# Tuning a nanobody against a response regulator domain

The target is a response regulatory domain-containing protein from Chloroflexota, possibly just one domain of it. The site is mostly helical, bordered by strands and loops.

Target: MTRVFLADSQPDVRSAMRLLLKDLNMQVVGDAADWPTTLSQAFGTQPDLLVVDWDLIPHDTSLRELRATCPAAVVIVLISHLDARKQAALSAGADSFISKGDTPVRIAERLRAAAANIIQP

Starting nanobody: QVQLVETGGGLVQPGGSLKLSCAASGSISIIFQMGWYRQAPGKQRELVATMNLLISTKSEDSVKGRFTISRDNAKNTVYLQMNSLKPEDTAVYYCNAEQLSGGITNYWGQGTQVTVSS

Numbering runs sequentially along each chain, without antibody conventions. Every structure and binding effect here is computed, not measured. Mutations are always the binder's, and each variant is compared with the working design, the best so far. The starting nanobody has no reliable predicted placement, so its contacts are unknown.

## 1. F32Y/E98G/G102A

Do these mutations, adding a hydroxyl in CDR1 and trading an acid and a glycine in CDR3 for small residues, help or harm? They harm predicted binding. The pose stays uncertain, so contacts offer no explanation.

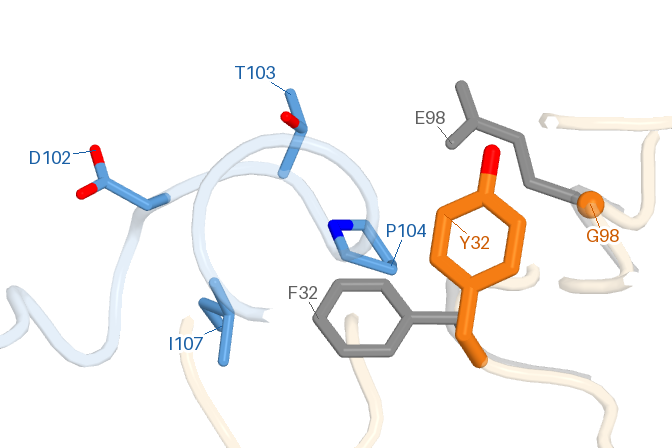
F32Y and E98G near target P104 and I107, with old side chains gray, new ones orange and target residues blue. The close-ups each come from a single predicted structure, whose polar contacts are dashed; the text goes by what most predictions agree on, which may be fewer bonds.

## 2. F32H/N52E/I104F

What would you expect from a polar ring in CDR1, an acid in CDR2 and an aromatic in CDR3? Weaker binding, likely. Without a dependable pose, the cause is unclear.

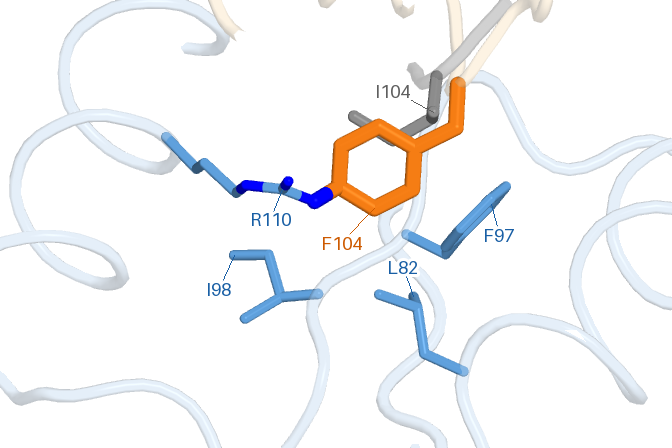
I104F near target L82 and F97, with the old binder overlaid on the new pose.

## 3. K58R

What is the expected outcome of exchanging one positive CDR2 side chain for another? Probably unchanged binding, with the placement still unsettled.

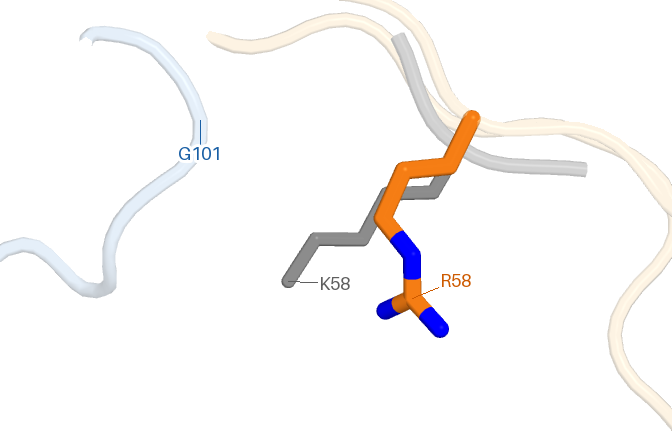
K58R near target G101.

## 4. S56L

Is a hydrophobic leucine in place of this CDR2 serine an improvement or a regression? Neither; it is predicted to perform on par, again without a trustworthy pose.

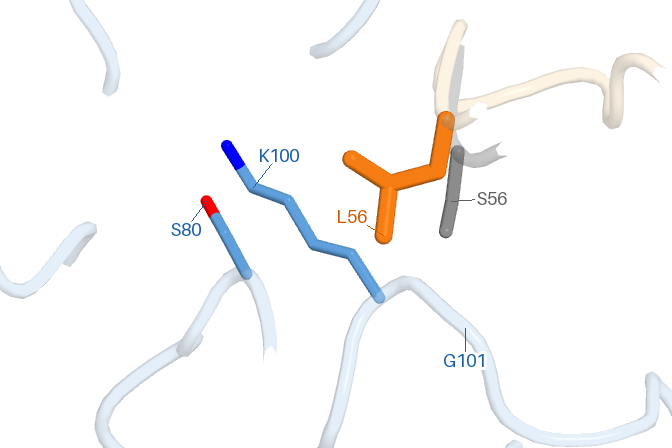
S56L near target S80, K100 and G101.

## 5. E98L/L100I

Does removing a CDR3 charge and reshaping a nearby leucine hurt? Yes, predicted binding falls, with no reliable contacts to say why. The starting nanobody remains the working design.

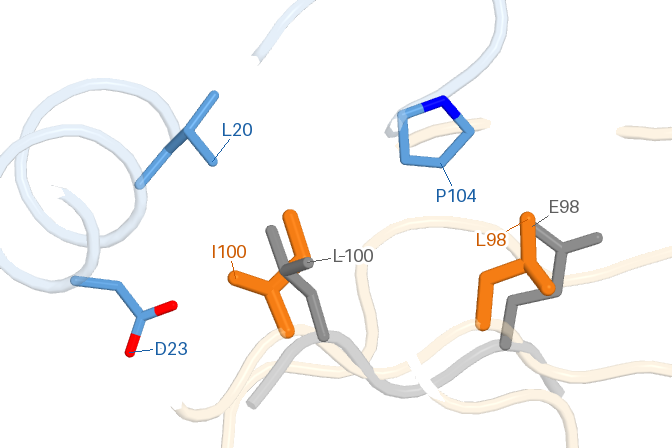
E98L and L100I near target L20, D23 and P104.

## 6. I30L/I104V

Does moving a side-chain branch in CDR1 and trimming an isoleucine in CDR3 help or harm? It helps predicted binding, and this becomes the working design.

A credible pose emerges: L30 rests against target L19 and D23, while V104 grazes target P104 and V105. Leucine may fit the helix surface better, but neither mutation is tested alone.

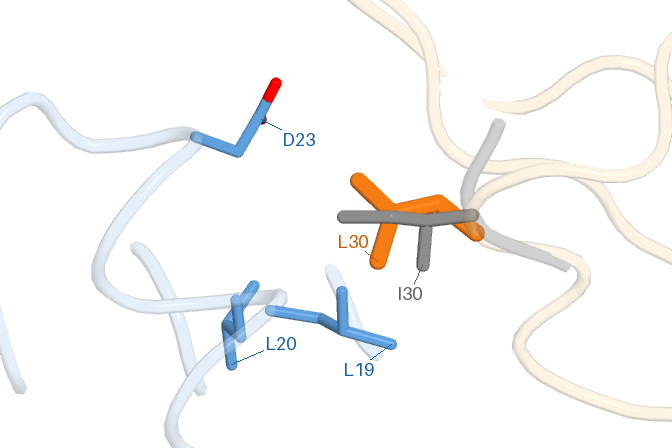
I30L near target L19, L20 and D23.

## 7. L54T/I55F/S56R

In CDR2, L54 meets target M17 and K100, I55 brushes target D12 and V13, and S56 lies against target K100. What would you expect from replacing them all? Much weaker binding, likely.

The pose becomes unreliable. Threonine offers less hydrophobic surface, phenylalanine adds bulk, and arginine brings positive charge near a lysine; any could contribute.

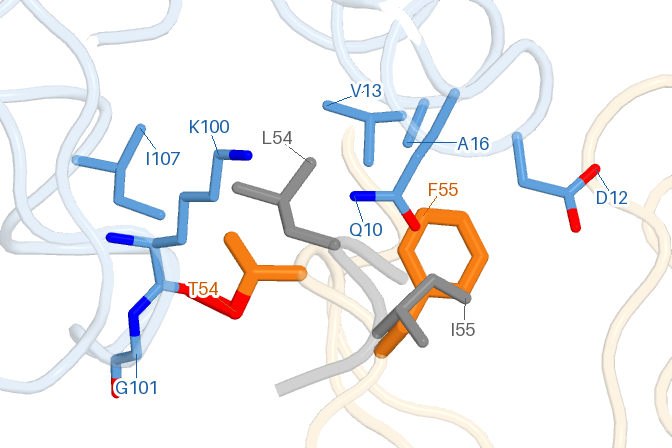
L54T and I55F near target D12, V13 and K100.

## 8. L30G/F32D

L30 touches target L19 and D23, and F32 covers target T103, P104 and I107. What is the expected outcome of putting glycine and aspartate there? Probably greatly diminished binding.

No dependable placement remains, plausibly because CDR1 gives up its nonpolar packing at both positions.

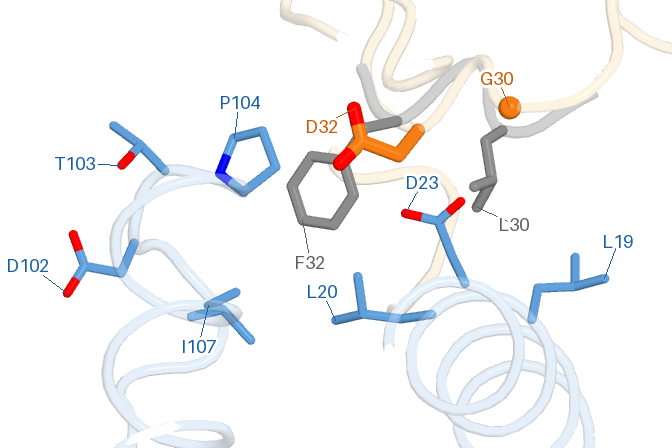
L30G and F32D, overlaid on the earlier pose, near target L19, P104 and I107.

## 9. L54D

L54 sits against target M17 and K100. Is aspartate an improvement or a regression? A large predicted regression.

The pose is no longer credible. An acid might pair with lysine, but this spot seems to need hydrocarbon against the methionine and the lysine's nonpolar stem.

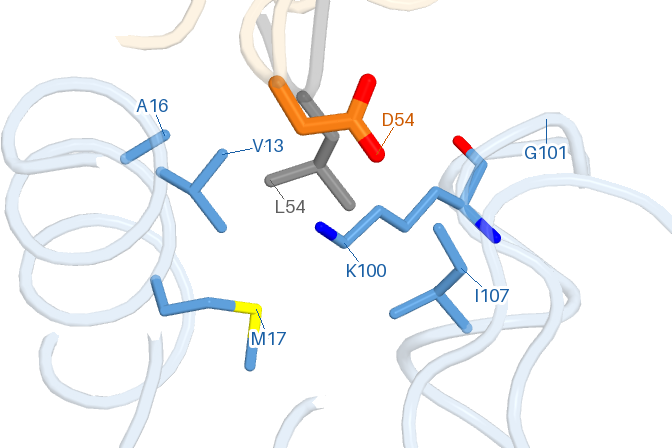
L54D, overlaid on the earlier pose, near target M17 and K100.

## 10. F32H

Does histidine hurt in place of the phenylalanine covering target T103, P104 and I107? Yes, predicted binding drops sharply.

The placement turns uncertain. A smaller, more polar ring is presumably a poor partner for proline and isoleucine.

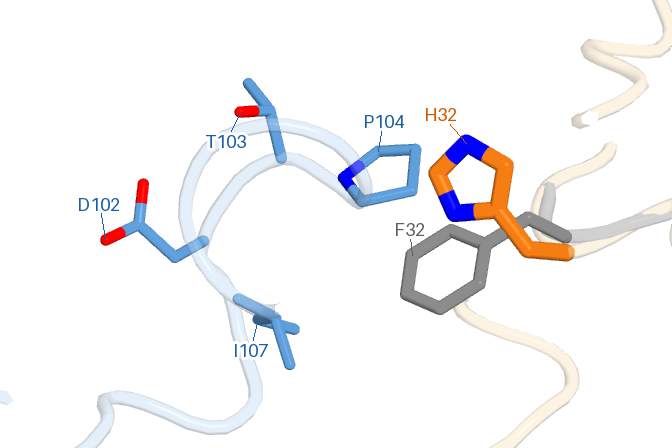
F32H, overlaid on the earlier pose, near target P104 and I107.

## 11. L54F/V104I

L54 contacts target M17 and K100, while V104 skims target P104 and V105. Does enlarging both help or harm? It harms predicted binding.

The pose loses its footing. Phenylalanine may be too bulky, though the return to isoleucine at 104 could also be responsible.

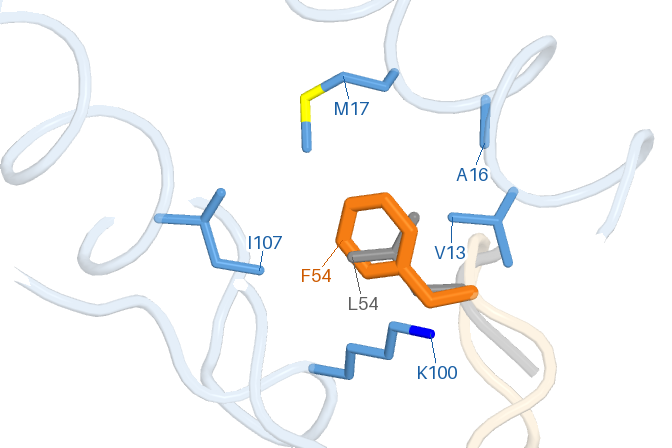
L54F near target V13, M17 and K100.

## 12. L100Y

In CDR3, L100 leans on target P104. What would you expect from tyrosine? Much stronger binding, probably, and this becomes the working design.

Y100 spans target L20, P104 and V105, its broad ring apparently bridging two helices. CDR2 benefits too: L54 gains target V13, and I55 gains target Q10.

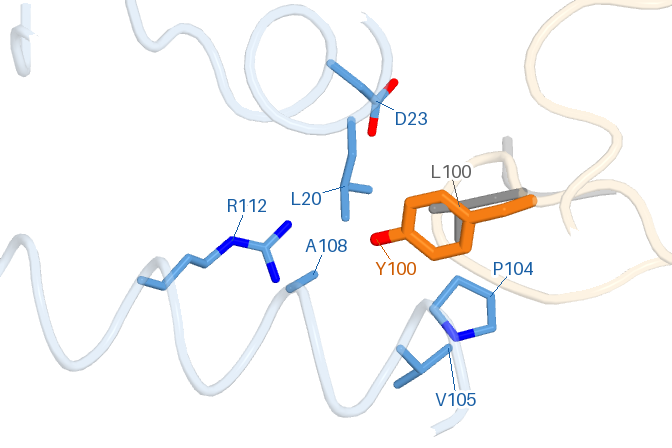
L100Y near target L20, P104 and V105.

## 13. L30V/Y100L

L30 meets target L19 and D23, and Y100 covers target L20, P104 and V105. What is the expected outcome of shrinking both? Probably far poorer binding.

V30 keeps only target L19, and L100 just grazes target D23 and P104. S56 settles against target K100, but the recent CDR2 gains vanish. Undoing the tyrosine likely explains much of this, leaving valine's share unknown.

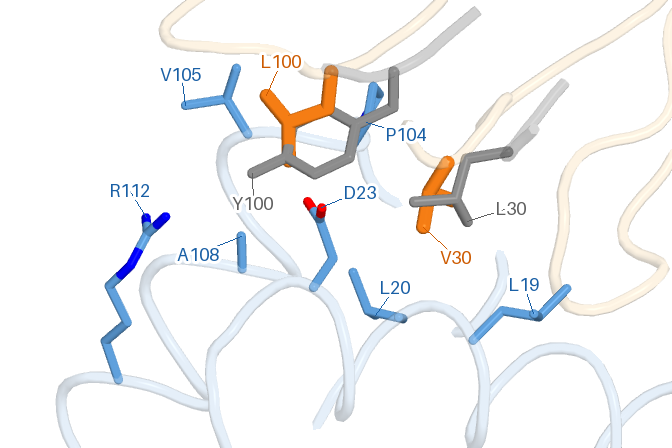
L30V and Y100L near target L19, L20, D23 and P104.

## 14. I55G/V104L

I55 rests on target Q10 and V13, while V104 lightly touches target P104 and V105. Are glycine and leucine an improvement or a regression? A large predicted regression.

L104 presses closer to those same partners, but G55 holds no lasting contact and L30 loses target D23. Losing the isoleucine may outweigh any gain in CDR3.

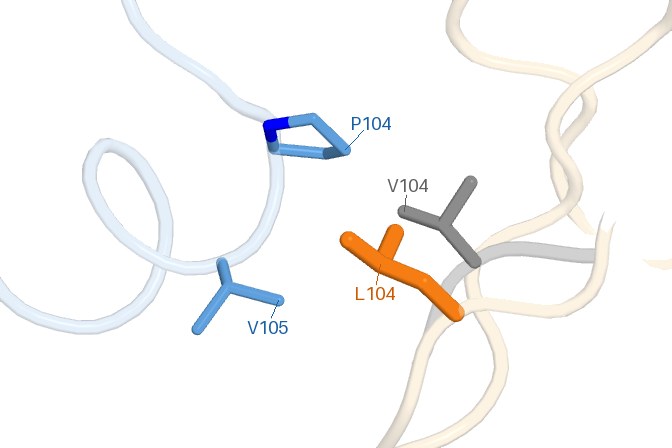
V104L near target P104 and V105.

## 15. I28T/Q33E/S56W

In CDR1, I28 and Q33 make no sustained contact; in CDR2, S56 brushes target K100 and G101. Does changing them hurt? No, predicted binding improves, and this becomes the working design.

W56 lies across target S80, K100 and G101, while T28 and E33 stay clear of the target. Tryptophan's flat face may suit these loops, although no variant isolates it. Leucine here had no effect before a pose emerged.

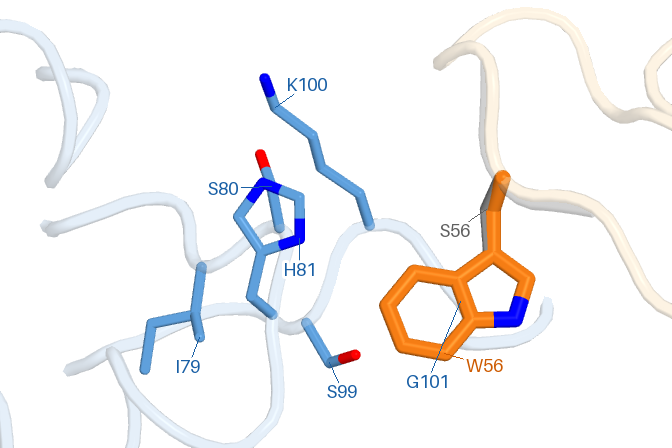
S56W near target S80, K100 and G101.

## 16. F32V/L53I/G103Y

F32 contacts target P104 and I107, L53 meets target A16, and G103 skims target V105. Do these replacements help or harm? They greatly harm predicted binding.

V32 loses target I107, I53 keeps target A16, and Y103 finds no steady partner. I55 shifts from target Q10 to D12, L54 loses target V13, and Y100 trades target L20 for a hydrogen bond to target R112. The smaller residue at 32 may unseat the interface, but the other mutations could too.

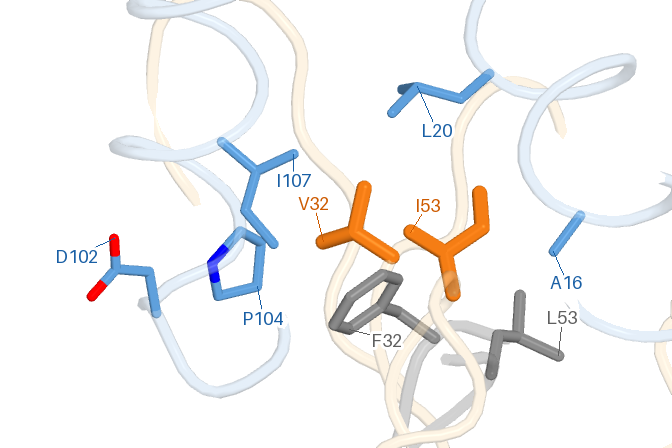
F32V and L53I near target A16, P104 and I107.

## 17. Y100W

Y100 bridges target L20, P104 and V105. What would you expect from a larger ring? Weaker binding, likely.

W100 keeps target P104 and V105, reaches target A108 and hydrogen-bonds to target D23, while F32 takes over target L20. These gains do not explain the decline; tyrosine may simply fit better.

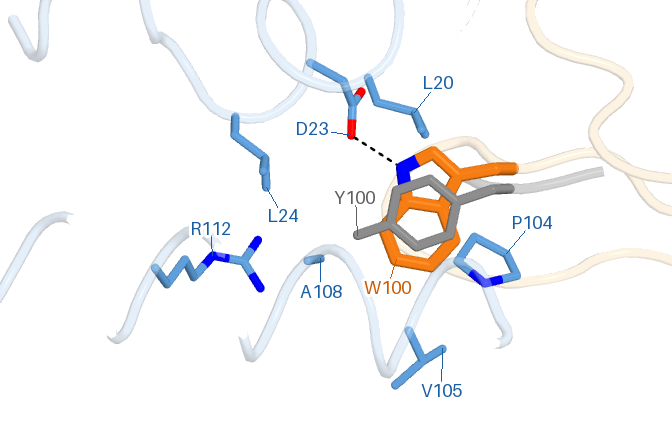
Y100W near target D23, P104, V105 and A108.

## 18. Y100K

What is the expected outcome of lysine replacing the ring on target L20, P104 and V105? Probably severely diminished binding.

The pose becomes unreliable. A flexible, charged chain presumably covers this hydrophobic patch poorly, even with acidic target D23 nearby.

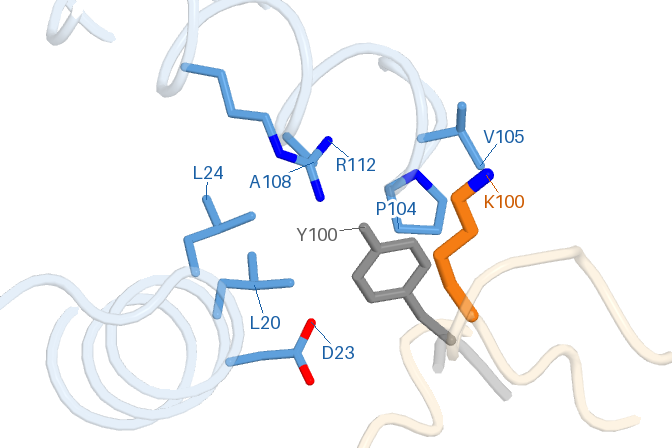
Y100K, overlaid on the earlier pose, near target L20, D23 and P104.

## 19. N52V/I55T

N52 hydrogen-bonds to the backbone of target K100, and I55 touches target Q10 and V13. Are valine and threonine an improvement or a regression? A large predicted regression.

No credible placement survives. Valine's side chain cannot hydrogen-bond and threonine is less hydrophobic than isoleucine, so either could be responsible.

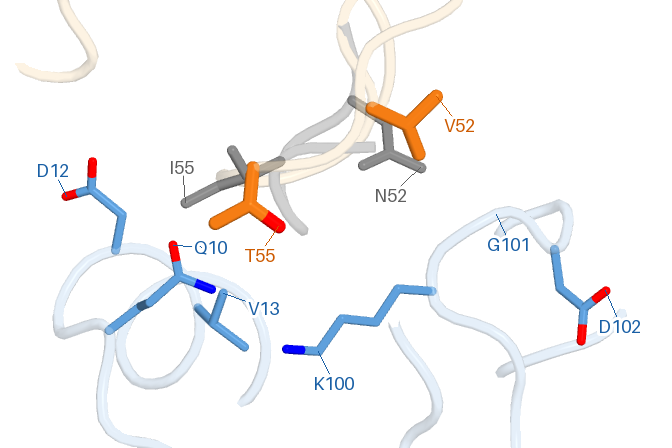
N52V and I55T, overlaid on the earlier pose, near target Q10, V13 and K100.

## What does this target want from a binder?

The best design is variant 15, carrying I28T/I30L/Q33E/S56W/L100Y/I104V. It has a confident modelled interface and far better predicted binding than the start.

Final nanobody: QVQLVETGGGLVQPGGSLKLSCAASGSTSLIFEMGWYRQAPGKQRELVATMNLLIWTKSEDSVKGRFTISRDNAKNTVYLQMNSLKPEDTAVYYCNAEQYSGGVTNYWGQGTQVTVSS

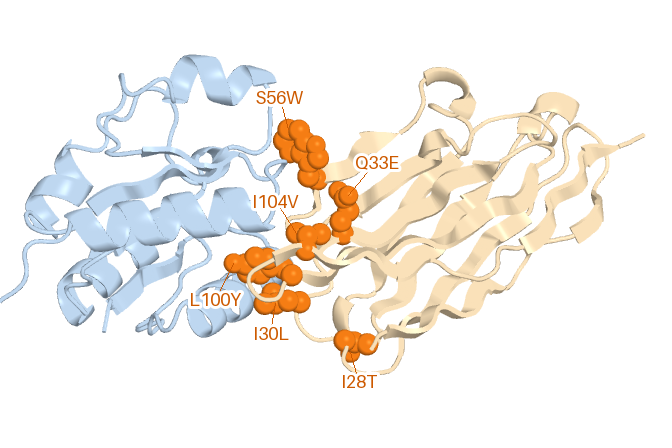
The final complex, with the target pale blue, the binder pale orange and side chains that differ from the start as orange spheres.

The predictions favor well-fitted nonpolar and aromatic side chains. The clearest preferences, supported by single mutations, are Y100 across target L20, P104 and V105; F32 on target P104 and I107; and L54 against target V13, M17 and K100.

With less direct evidence, they favor L30 on target L19, L20 and D23, L53 on target A16, I55 on target Q10 and V13, and W56 over target S80, K100 and G101. N52 supplies a polar anchor to the backbone of target K100.

They disfavor charge at binder positions 54 and 100, a polar ring at 32, and combinations that strip away hydrophobic side chains. Extra bulk is no guarantee: at binder position 100, tyrosine is predicted to beat both the smaller leucine and the larger tryptophan.